Student: The target is the Pseudomonas P pilus assembly protein, pilin FimA.

Target sequence: MTSCASSILRRCCLALALCSLPVAAHDCTLSLSQAQIDLGSLRLGSLPIQPGQSELSLGLRRLSLTIVCPRPTAMLLRFEGAAAGPQAYRLARGYFTVGLGNARLDGEPVSLAVEGRPEEHGADWLMAPGRTVRVLAQGLPAKGRFFSAQVEVEPRLPLAMSRVGDETEIQGRGRFELVPGE

Starting minibinder: QDGGEESEEEIERLFEKFMEMAQELNEMAENGEDYQGPIPEMVQRMDEMMREIMAEEAAAEAAAAQ

The predicted pose of the binder on its target:
Amino acid sequence: MTSCASSILRRCCLALALCSLPVAAHDCTLSLSQAQIDLGSLRLGSLPIQPGQSELSLGLRRLSLTIVCPRPTAMLLRFEGAAAGPQAYRLARGYFTVGLGNARLDGEPVSLAVEGRPEEHGADWLMAPGRTVRVLAQGLPAKGRFFSAQVEVEPRLPLAMSRVGDETEIQGRGRFELVPGE
Amino acid sequence: QDGGEESEEEIERLFEKFMEMAQELNEMAENGEDYQGPIPEMVQRMDEMMREIMAEEAAAEAAAAQ
């Protein structure tokens, strides 16, 4: 990890590190199309700062998540990261949200539901802190060998944390996890 | 004259190819490949291949039931 620790460097690289780690209990492999998202260089001094503005979106990022299993496996998913309220995850400054969309299991479209609330389901789903999401085929729990989905990450920076002339480190971490099913 | 064994070999061959694609996808992601073209296209091909594998498995089950 290269850190801009020197005070001579007036720039902070925005970095959001996303990891997918194998869950040993199921012999499945999770993969993200990017292990690290470069949010670009942000020079906070170039942002228009007005009284009353509260936050900026730093742009929506789209990734591919895949899960490959040697045997049919129940797909229970969680995103792990430091919570920033009930719907988001913490950056060093600001927060980000994580969503899944266009989910497929073994090549067929599927829906997602929060574990314990199967009647609330859909093709697009926010991965809220502390929640496990289950894959449903035709409204029922499903097993498969290949899960794919589009991941949508949206980082946001409150303007109160964006000072004129300040270069700041905006980093965060998180990972998808395949939770053991029943 | 037993189509079940030929179908099982074909299914295994298809899945081995699928696993090779999965390994390649993982390597592309680790190397920071361009995400606008190669990775989404490969995921689509992997989805299509899994549909083919599932269809072959269904056909083999139907043949074995006769």

The structures and binding effects here are model predictions, so experiments might show something different.

The first candidate is Leu25→Phe + Met46→Phe, where the binder's leucine rests on target Thr66 and its methionine on target Phe146. True or false: it is predicted to bind about as well as its parent, the starting design.

Tutor: False; predicted binding is far worse. No reliable bound arrangement emerges. Two rigid rings may crowd the interface, but their effects cannot be separated.

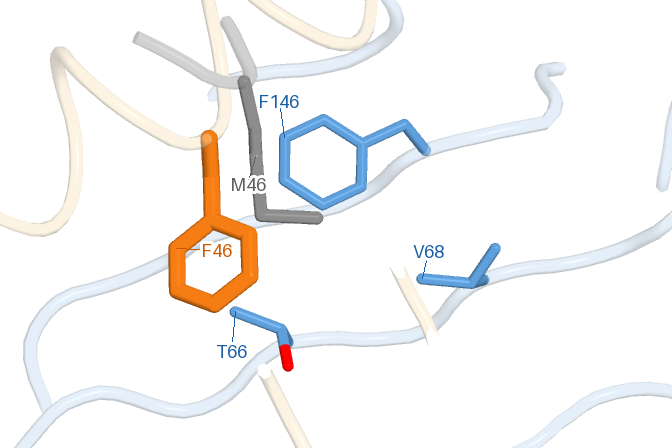
Met46→Phe is shown with the old side chain gray, the new one orange, and target Thr66, Val68 and Phe146 blue. Each close-up shows one of several predicted models, with close polar atoms joined by dashes; the text goes by what most predictions agree on, which may be fewer bonds.

Student: Binder Asp34 lies in a loop without a lasting target contact. How does Asp34→Asn compare with the parent?

Tutor: It outperforms the parent in predicted affinity and becomes the new parent. Asn34 only grazes target Gln34. Removing a negative charge may help, though so faint a contact explains little.

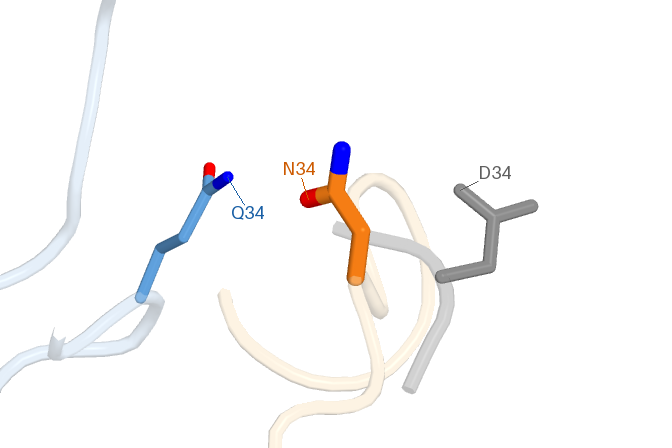
Asp34→Asn is shown with target Gln34.

Student: In the binder's second helix, Asp47 lies against target Arg104 and Gly107 and hydrogen-bonds to Ser148. Does Asp47→Asn impair binding?

Tutor: No; predicted binding is about the same, and the parent stays. Asn47 keeps those contacts and adds target Phe146. An amide can hydrogen-bond too, so the charge seems dispensable.

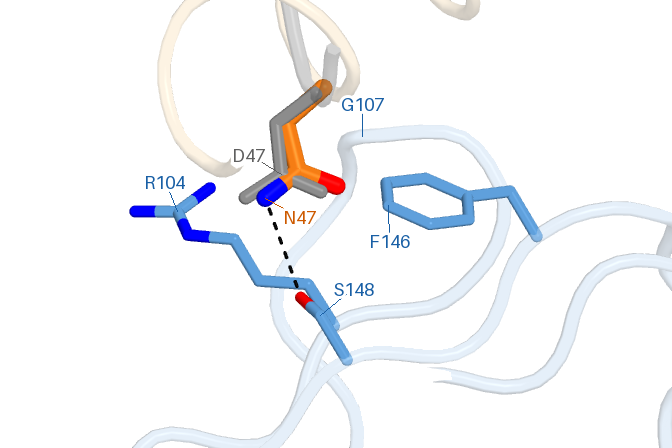
Asp47→Asn is shown with target Arg104, Gly107, Phe146 and Ser148.

Student: Identify the impact of Leu25→Thr, at the first-helix position resting on target Thr66.

Tutor: Predicted binding strength drops sharply. Thr25 just brushes target Ser31, and the binder shifts. Its Phe15 and Phe18 reach target Val68, but its Ala22 leaves that residue and its Asn26 loses a hydrogen bond to target Ser31. Threonine is probably too short and polar to seat the helix as leucine does.

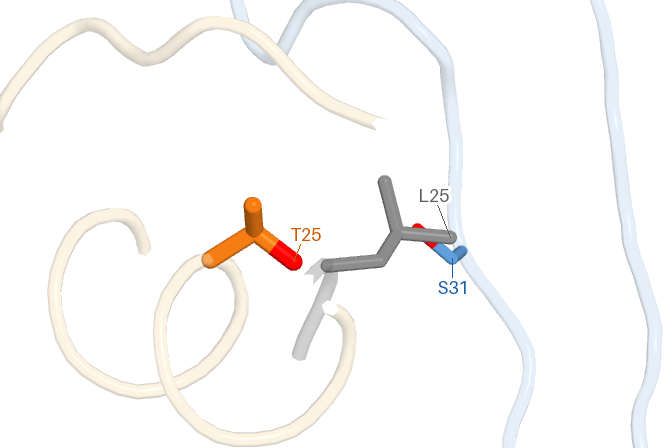
Leu25→Thr is shown with target Ser31, the old binder overlaid on the new pose.

Student: Binder Ala63, late in the second helix, has no regular target partner. Is Ala63→Leu likely to reinforce the interaction?

Tutor: No, it is predicted to stay much as it is, and the parent is kept. Leucine finds no partner either, so its added nonpolar surface presumably goes unused.

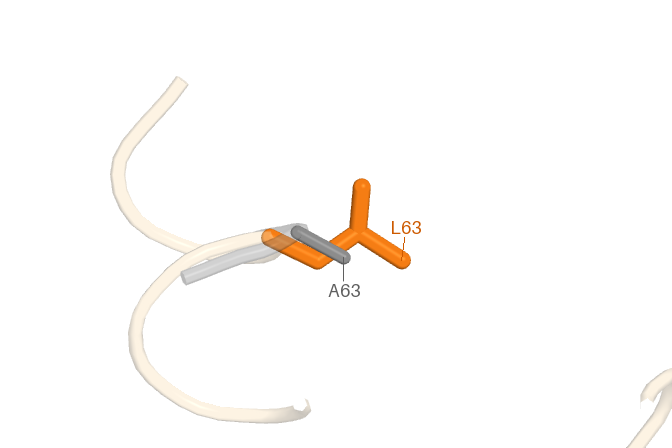
Ala63→Leu is shown with no target residue near enough to draw.

Student: Met46→Leu changes a second-helix residue lying against target Phe146. True or false: candidate and parent are expected to bind about equally.

Tutor: False; the candidate is predicted to bind far worse. Leu46 still meets target Phe146, and binder Phe18 gains target Val68, so the contacts do not explain the loss. Perhaps flexible, unbranched methionine fits beside the ring better than branched leucine.

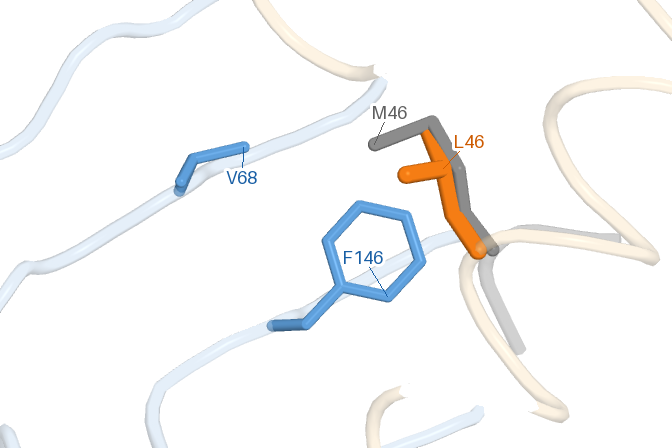
Met46→Leu is shown with target Val68 and Phe146.

Student: Binder Ala22, in the first helix, sits against target Val68. I would like to know how Ala22→Asp compares with the parent.

Tutor: Its predicted affinity falls short. Asp22 only skims target Thr66 and Val68. Some contacts form elsewhere, but binder Phe15 and Met50 leave target Arg145. Burying a carboxylate beside nonpolar valine is probably costly, because it must shed water.

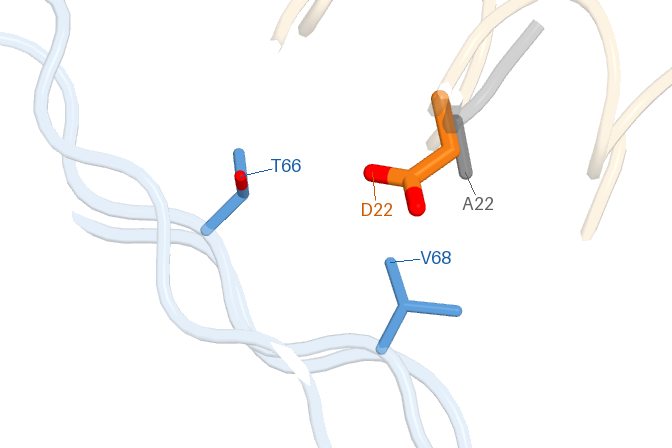
Ala22→Asp is shown with target Thr66 and Val68.

Student: Does Phe18→Tyr + Ala22→Asp impair binding? The parent's residues, both in the first helix, meet target Phe146 and Val68 respectively.

Tutor: Yes, predicted binding is severely impaired, with no dependable placement. The aspartate is already unfavorable alone, and tyrosine's hydroxyl may add another polar group to a nonpolar patch.

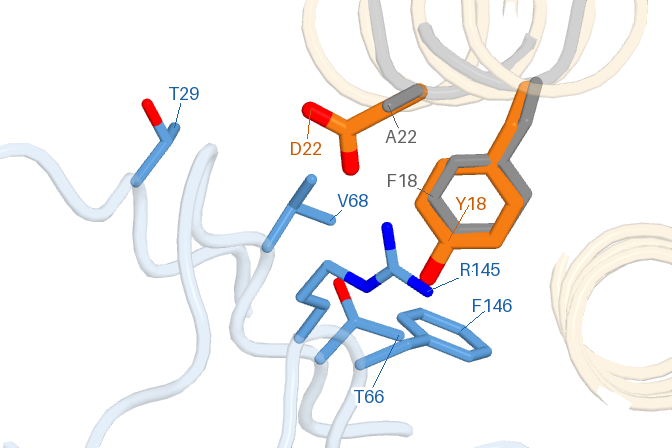
Phe18→Tyr + Ala22→Asp is overlaid on the parent's pose, with target Thr29, Thr66, Val68, Arg145 and Phe146.

Student: Binder Ala29 lightly touches target Leu32 and Ser33, while binder Ile53 grazes target Arg145. What is the impact of Ala29→Gly + Ile53→Glu?

Tutor: Computed binding strength decreases greatly, and the binder's position becomes uncertain. Glycine may loosen the first helix, or glutamate may disturb nonpolar packing along the second; neither edit is isolated.

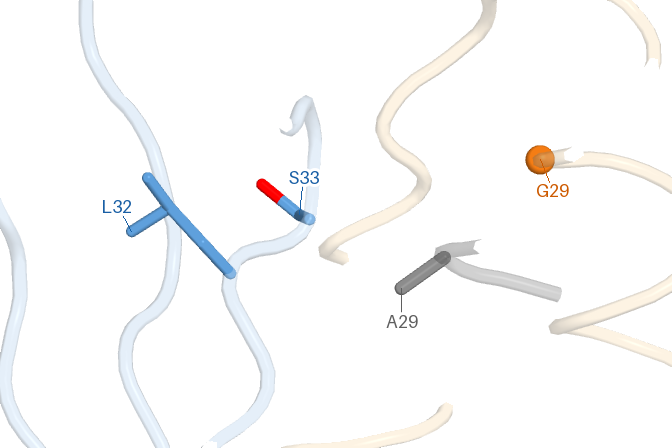
Ala29→Gly is overlaid on the parent's pose, with target Leu32 and Ser33.

Student: Binder Phe18 and Met50 both contact target Phe146, and the methionine also reaches target Asp106 and Arg145. Is Phe18→His + Met50→Ser likely to reinforce the interaction?

Tutor: No, it is predicted to be badly undermined, leaving no trustworthy complex. Smaller, more polar side chains probably strip nonpolar cover from target Phe146.

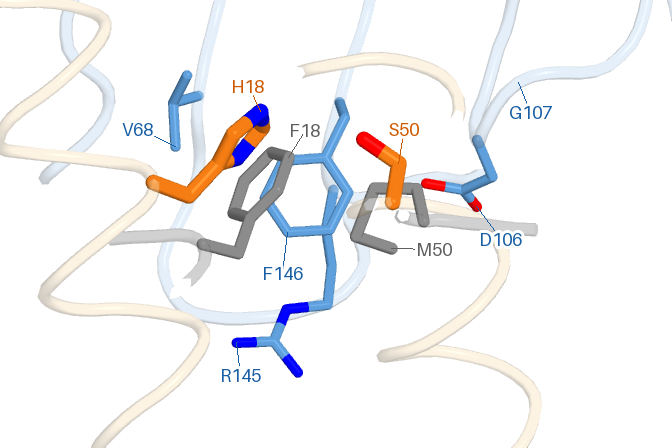
Phe18→His + Met50→Ser is shown with target Val68, Asp106, Gly107, Arg145 and Phe146.

Student: Asp47→Tyr + Met50→Lys replaces the hydrogen-bond partner of target Ser148 and that same methionine. True or false: predicted binding is about equal to the parent's.

Tutor: False; it is predicted to be far worse, with no convincing placement. Tyrosine may be too bulky, and lysine could bring positive charge near target Arg145. Either or both could matter.

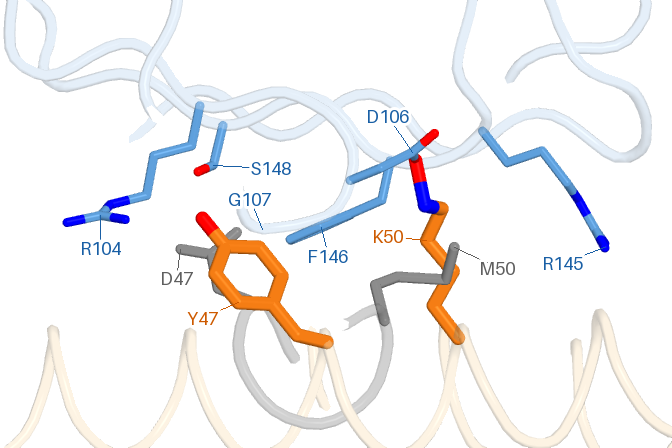
Asp47→Tyr + Met50→Lys is shown with target Arg104, Asp106, Gly107, Arg145, Phe146 and Ser148.

Student: How does Phe18→Ala + Met46→Leu, changing two partners of target Phe146, compare with the parent?

Tutor: It falls far short in predicted affinity, and its contacts cannot be read reliably. Met46→Leu is very damaging alone, so the cost of removing the ring is unclear, though it plausibly leaves a cavity.

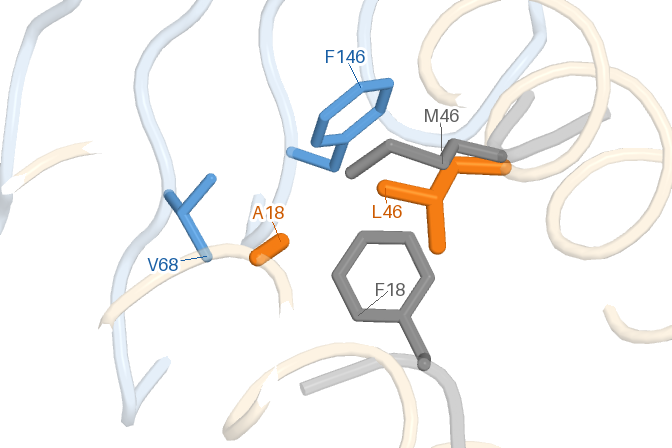
Phe18→Ala + Met46→Leu is shown with target Val68 and Phe146.

Student: Binder Ala29 brushes target Leu32 and Ser33, and binder Glu57 forms a salt bridge with target Arg145. Does Ala29→Glu + Glu57→Gln impair binding?

Tutor: Yes, modelled binding is impaired. Glu29 hydrogen-bonds to target Ser31 and the Leu32 backbone, and reaches target Ala35. However, Gln57 hardly meets target Arg145, and binder Met50 loses it. Giving up the salt bridge may outweigh the new bonds.

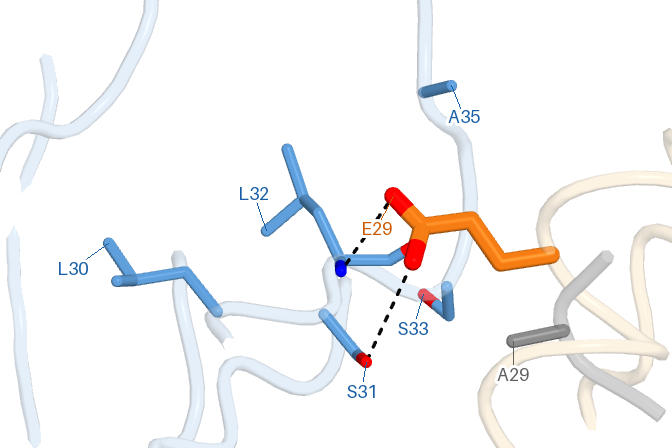
Ala29→Glu is shown with target Leu30, Ser31, Leu32, Ser33 and Ala35.

Student: Identify the impact of Gly37→Ile + Asp47→Asn + Met54→Arg, all in the second helix. The glycine has no stable target contact, the aspartate bonds to target Ser148, and the methionine rests on target Asp106.

Tutor: Predicted binding strength increases, making this the new parent. Ile37 stays off the target but may steady the helix. Asn47 keeps its bond and adds target Phe146. Arg54 lies against negatively charged target Asp106, though also near positive Arg145. Since Asp47→Asn alone changes little, the gain probably involves one or both other edits.

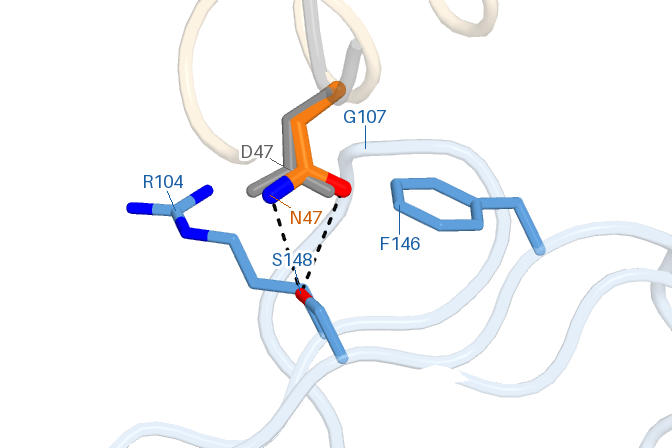
Asp47→Asn is shown with target Arg104, Gly107, Phe146 and Ser148.

Student: Binder Ala29 now skims target Ser31, Leu32 and Ser33, while binder Pro38 has no lasting target partner. Is Ala29→Met + Pro38→Glu likely to reinforce the interaction?

Tutor: Yes, it is predicted to be reinforced, and this becomes the parent. Met29 spreads across those three residues plus target Ser64 and Thr66, although binder Val43 eases off Thr66. Glu38 makes no steady contact. Methionine may fill unused space, and replacing proline may help the second helix, so credit cannot be assigned.

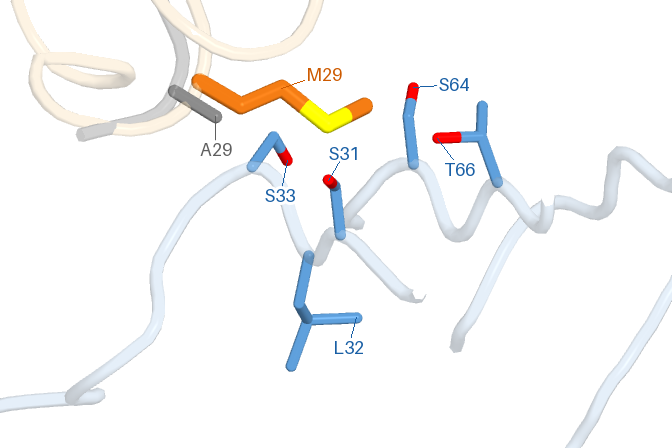
Ala29→Met is shown with target Ser31, Leu32, Ser33, Ser64 and Thr66.

Student: Phe18→Leu + Met29→Gln + Glu33→Leu changes the ring on target Phe146, that methionine, and a loop residue grazing target Ser33 and Gln34. True or false: predicted binding stays about equal.

Tutor: False; the prediction is far worse. Leu18 loses hold of the target. Gln29 hydrogen-bonds to target Ser31 but gives up Ser64 and Thr66, while Leu33 settles on target Gln34. The lost packing probably outweighs these gains.

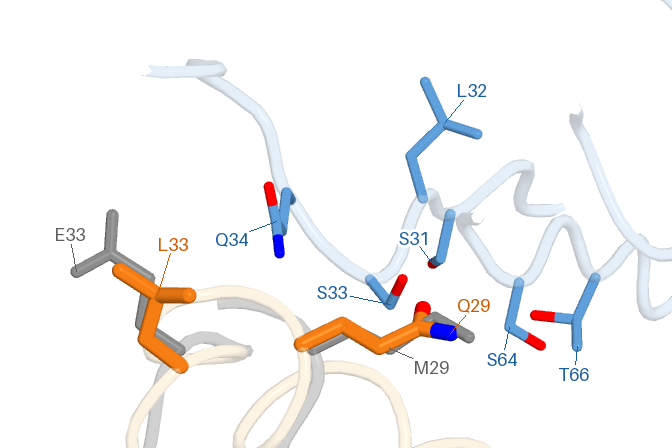
Met29→Gln + Glu33→Leu is shown with target Ser31, Leu32, Ser33, Gln34, Ser64 and Thr66.

Student: Binder Phe15 rests on target Pro70 and Arg145, and binder Val43 brushes target Thr66, Phe146 and Ser148. How does Phe15→Tyr + Val43→Ile compare with the parent?

Tutor: Predicted affinity matches closely, and the parent stays. Tyr15 hydrogen-bonds to target Arg145, and Ile43 presses on target Thr66 and Phe146. That arginine is no longer near binder Arg54, but it loses binder Met50 and the Glu57 salt bridge. Gains and losses may cancel.

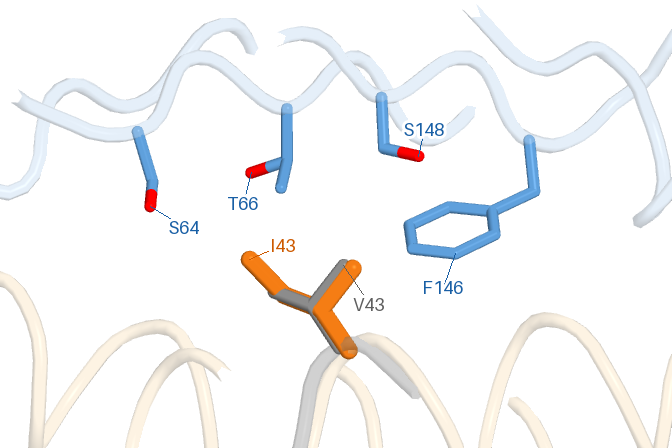
Val43→Ile is shown with target Ser64, Thr66, Phe146 and Ser148.

Student: Does Leu25→Gln + Met29→Leu + Glu57→Asp impair binding? The leucine and methionine share target Thr66, and the glutamate pairs with target Arg145.

Tutor: Yes, predicted binding suffers greatly. The binder shifts, with Gln25 bonding to target Ser31 in place of binder Asn26. Leu29 moves to target Ala35, and the shorter Asp57 loses the salt bridge. As with threonine, a polar residue at binder position 25 may unseat the helix, though all three edits could contribute.

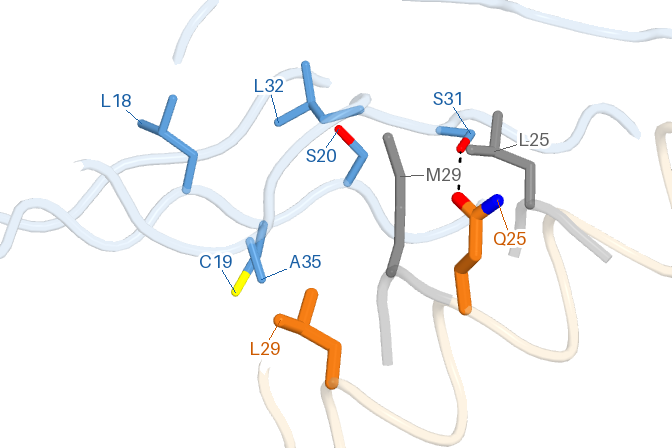
Leu25→Gln + Met29→Leu is shown with target Leu18, Cys19, Ser20, Ser31, Leu32 and Ala35, the old binder overlaid on the new pose.

Student: Which design comes out best overall?

Tutor: The one carrying Ala29→Met + Asp34→Asn + Gly37→Ile + Pro38→Glu + Asp47→Asn + Met54→Arg. It is predicted to bind far better than the start, with a confidently modelled interface.

Its sequence: QDGGEESEEEIERLFEKFMEMAQELNEMMENGENYQIEIPEMVQRMNEMMREIRAEEAAAEAAAAQ

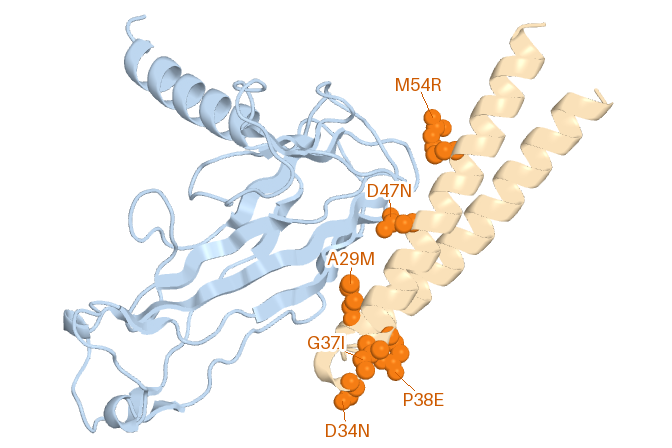
The final complex is shown with the target pale blue, the binder pale orange, and side chains that differ from the start as orange spheres.

Student: What does this target want from a binder?

Tutor: The predictions favor a closely fitted nonpolar core: aromatic Phe18 and flexible Met46 and Met50 of the binder around target Phe146, small Ala22 against target Val68, and Leu25 on target Thr66. They also favor long Met29 across target Ser31 to Ser33, Ser64 and Thr66, though its gain comes together with binder Glu38.

Around that core, the favored design hydrogen-bonds from binder Asn26 to target Ser31 and from binder position 47, either Asn or Asp, to target Ser148. Binder Arg51 and Glu57 form salt bridges with target Glu108 and Arg145 respectively, and binder Arg54 lies on target Asp106. Neutral Asn34 is preferred to aspartate in the binder's loop, and replacing glycine and proline early in the second helix may help.

The predictions disfavor aspartate at binder position 22, polar residues at 25, and combinations that shrink Phe18 or make it or Met50 more polar. Even leucine at 46 fares badly, which suggests that shape matters here as well as nonpolar character.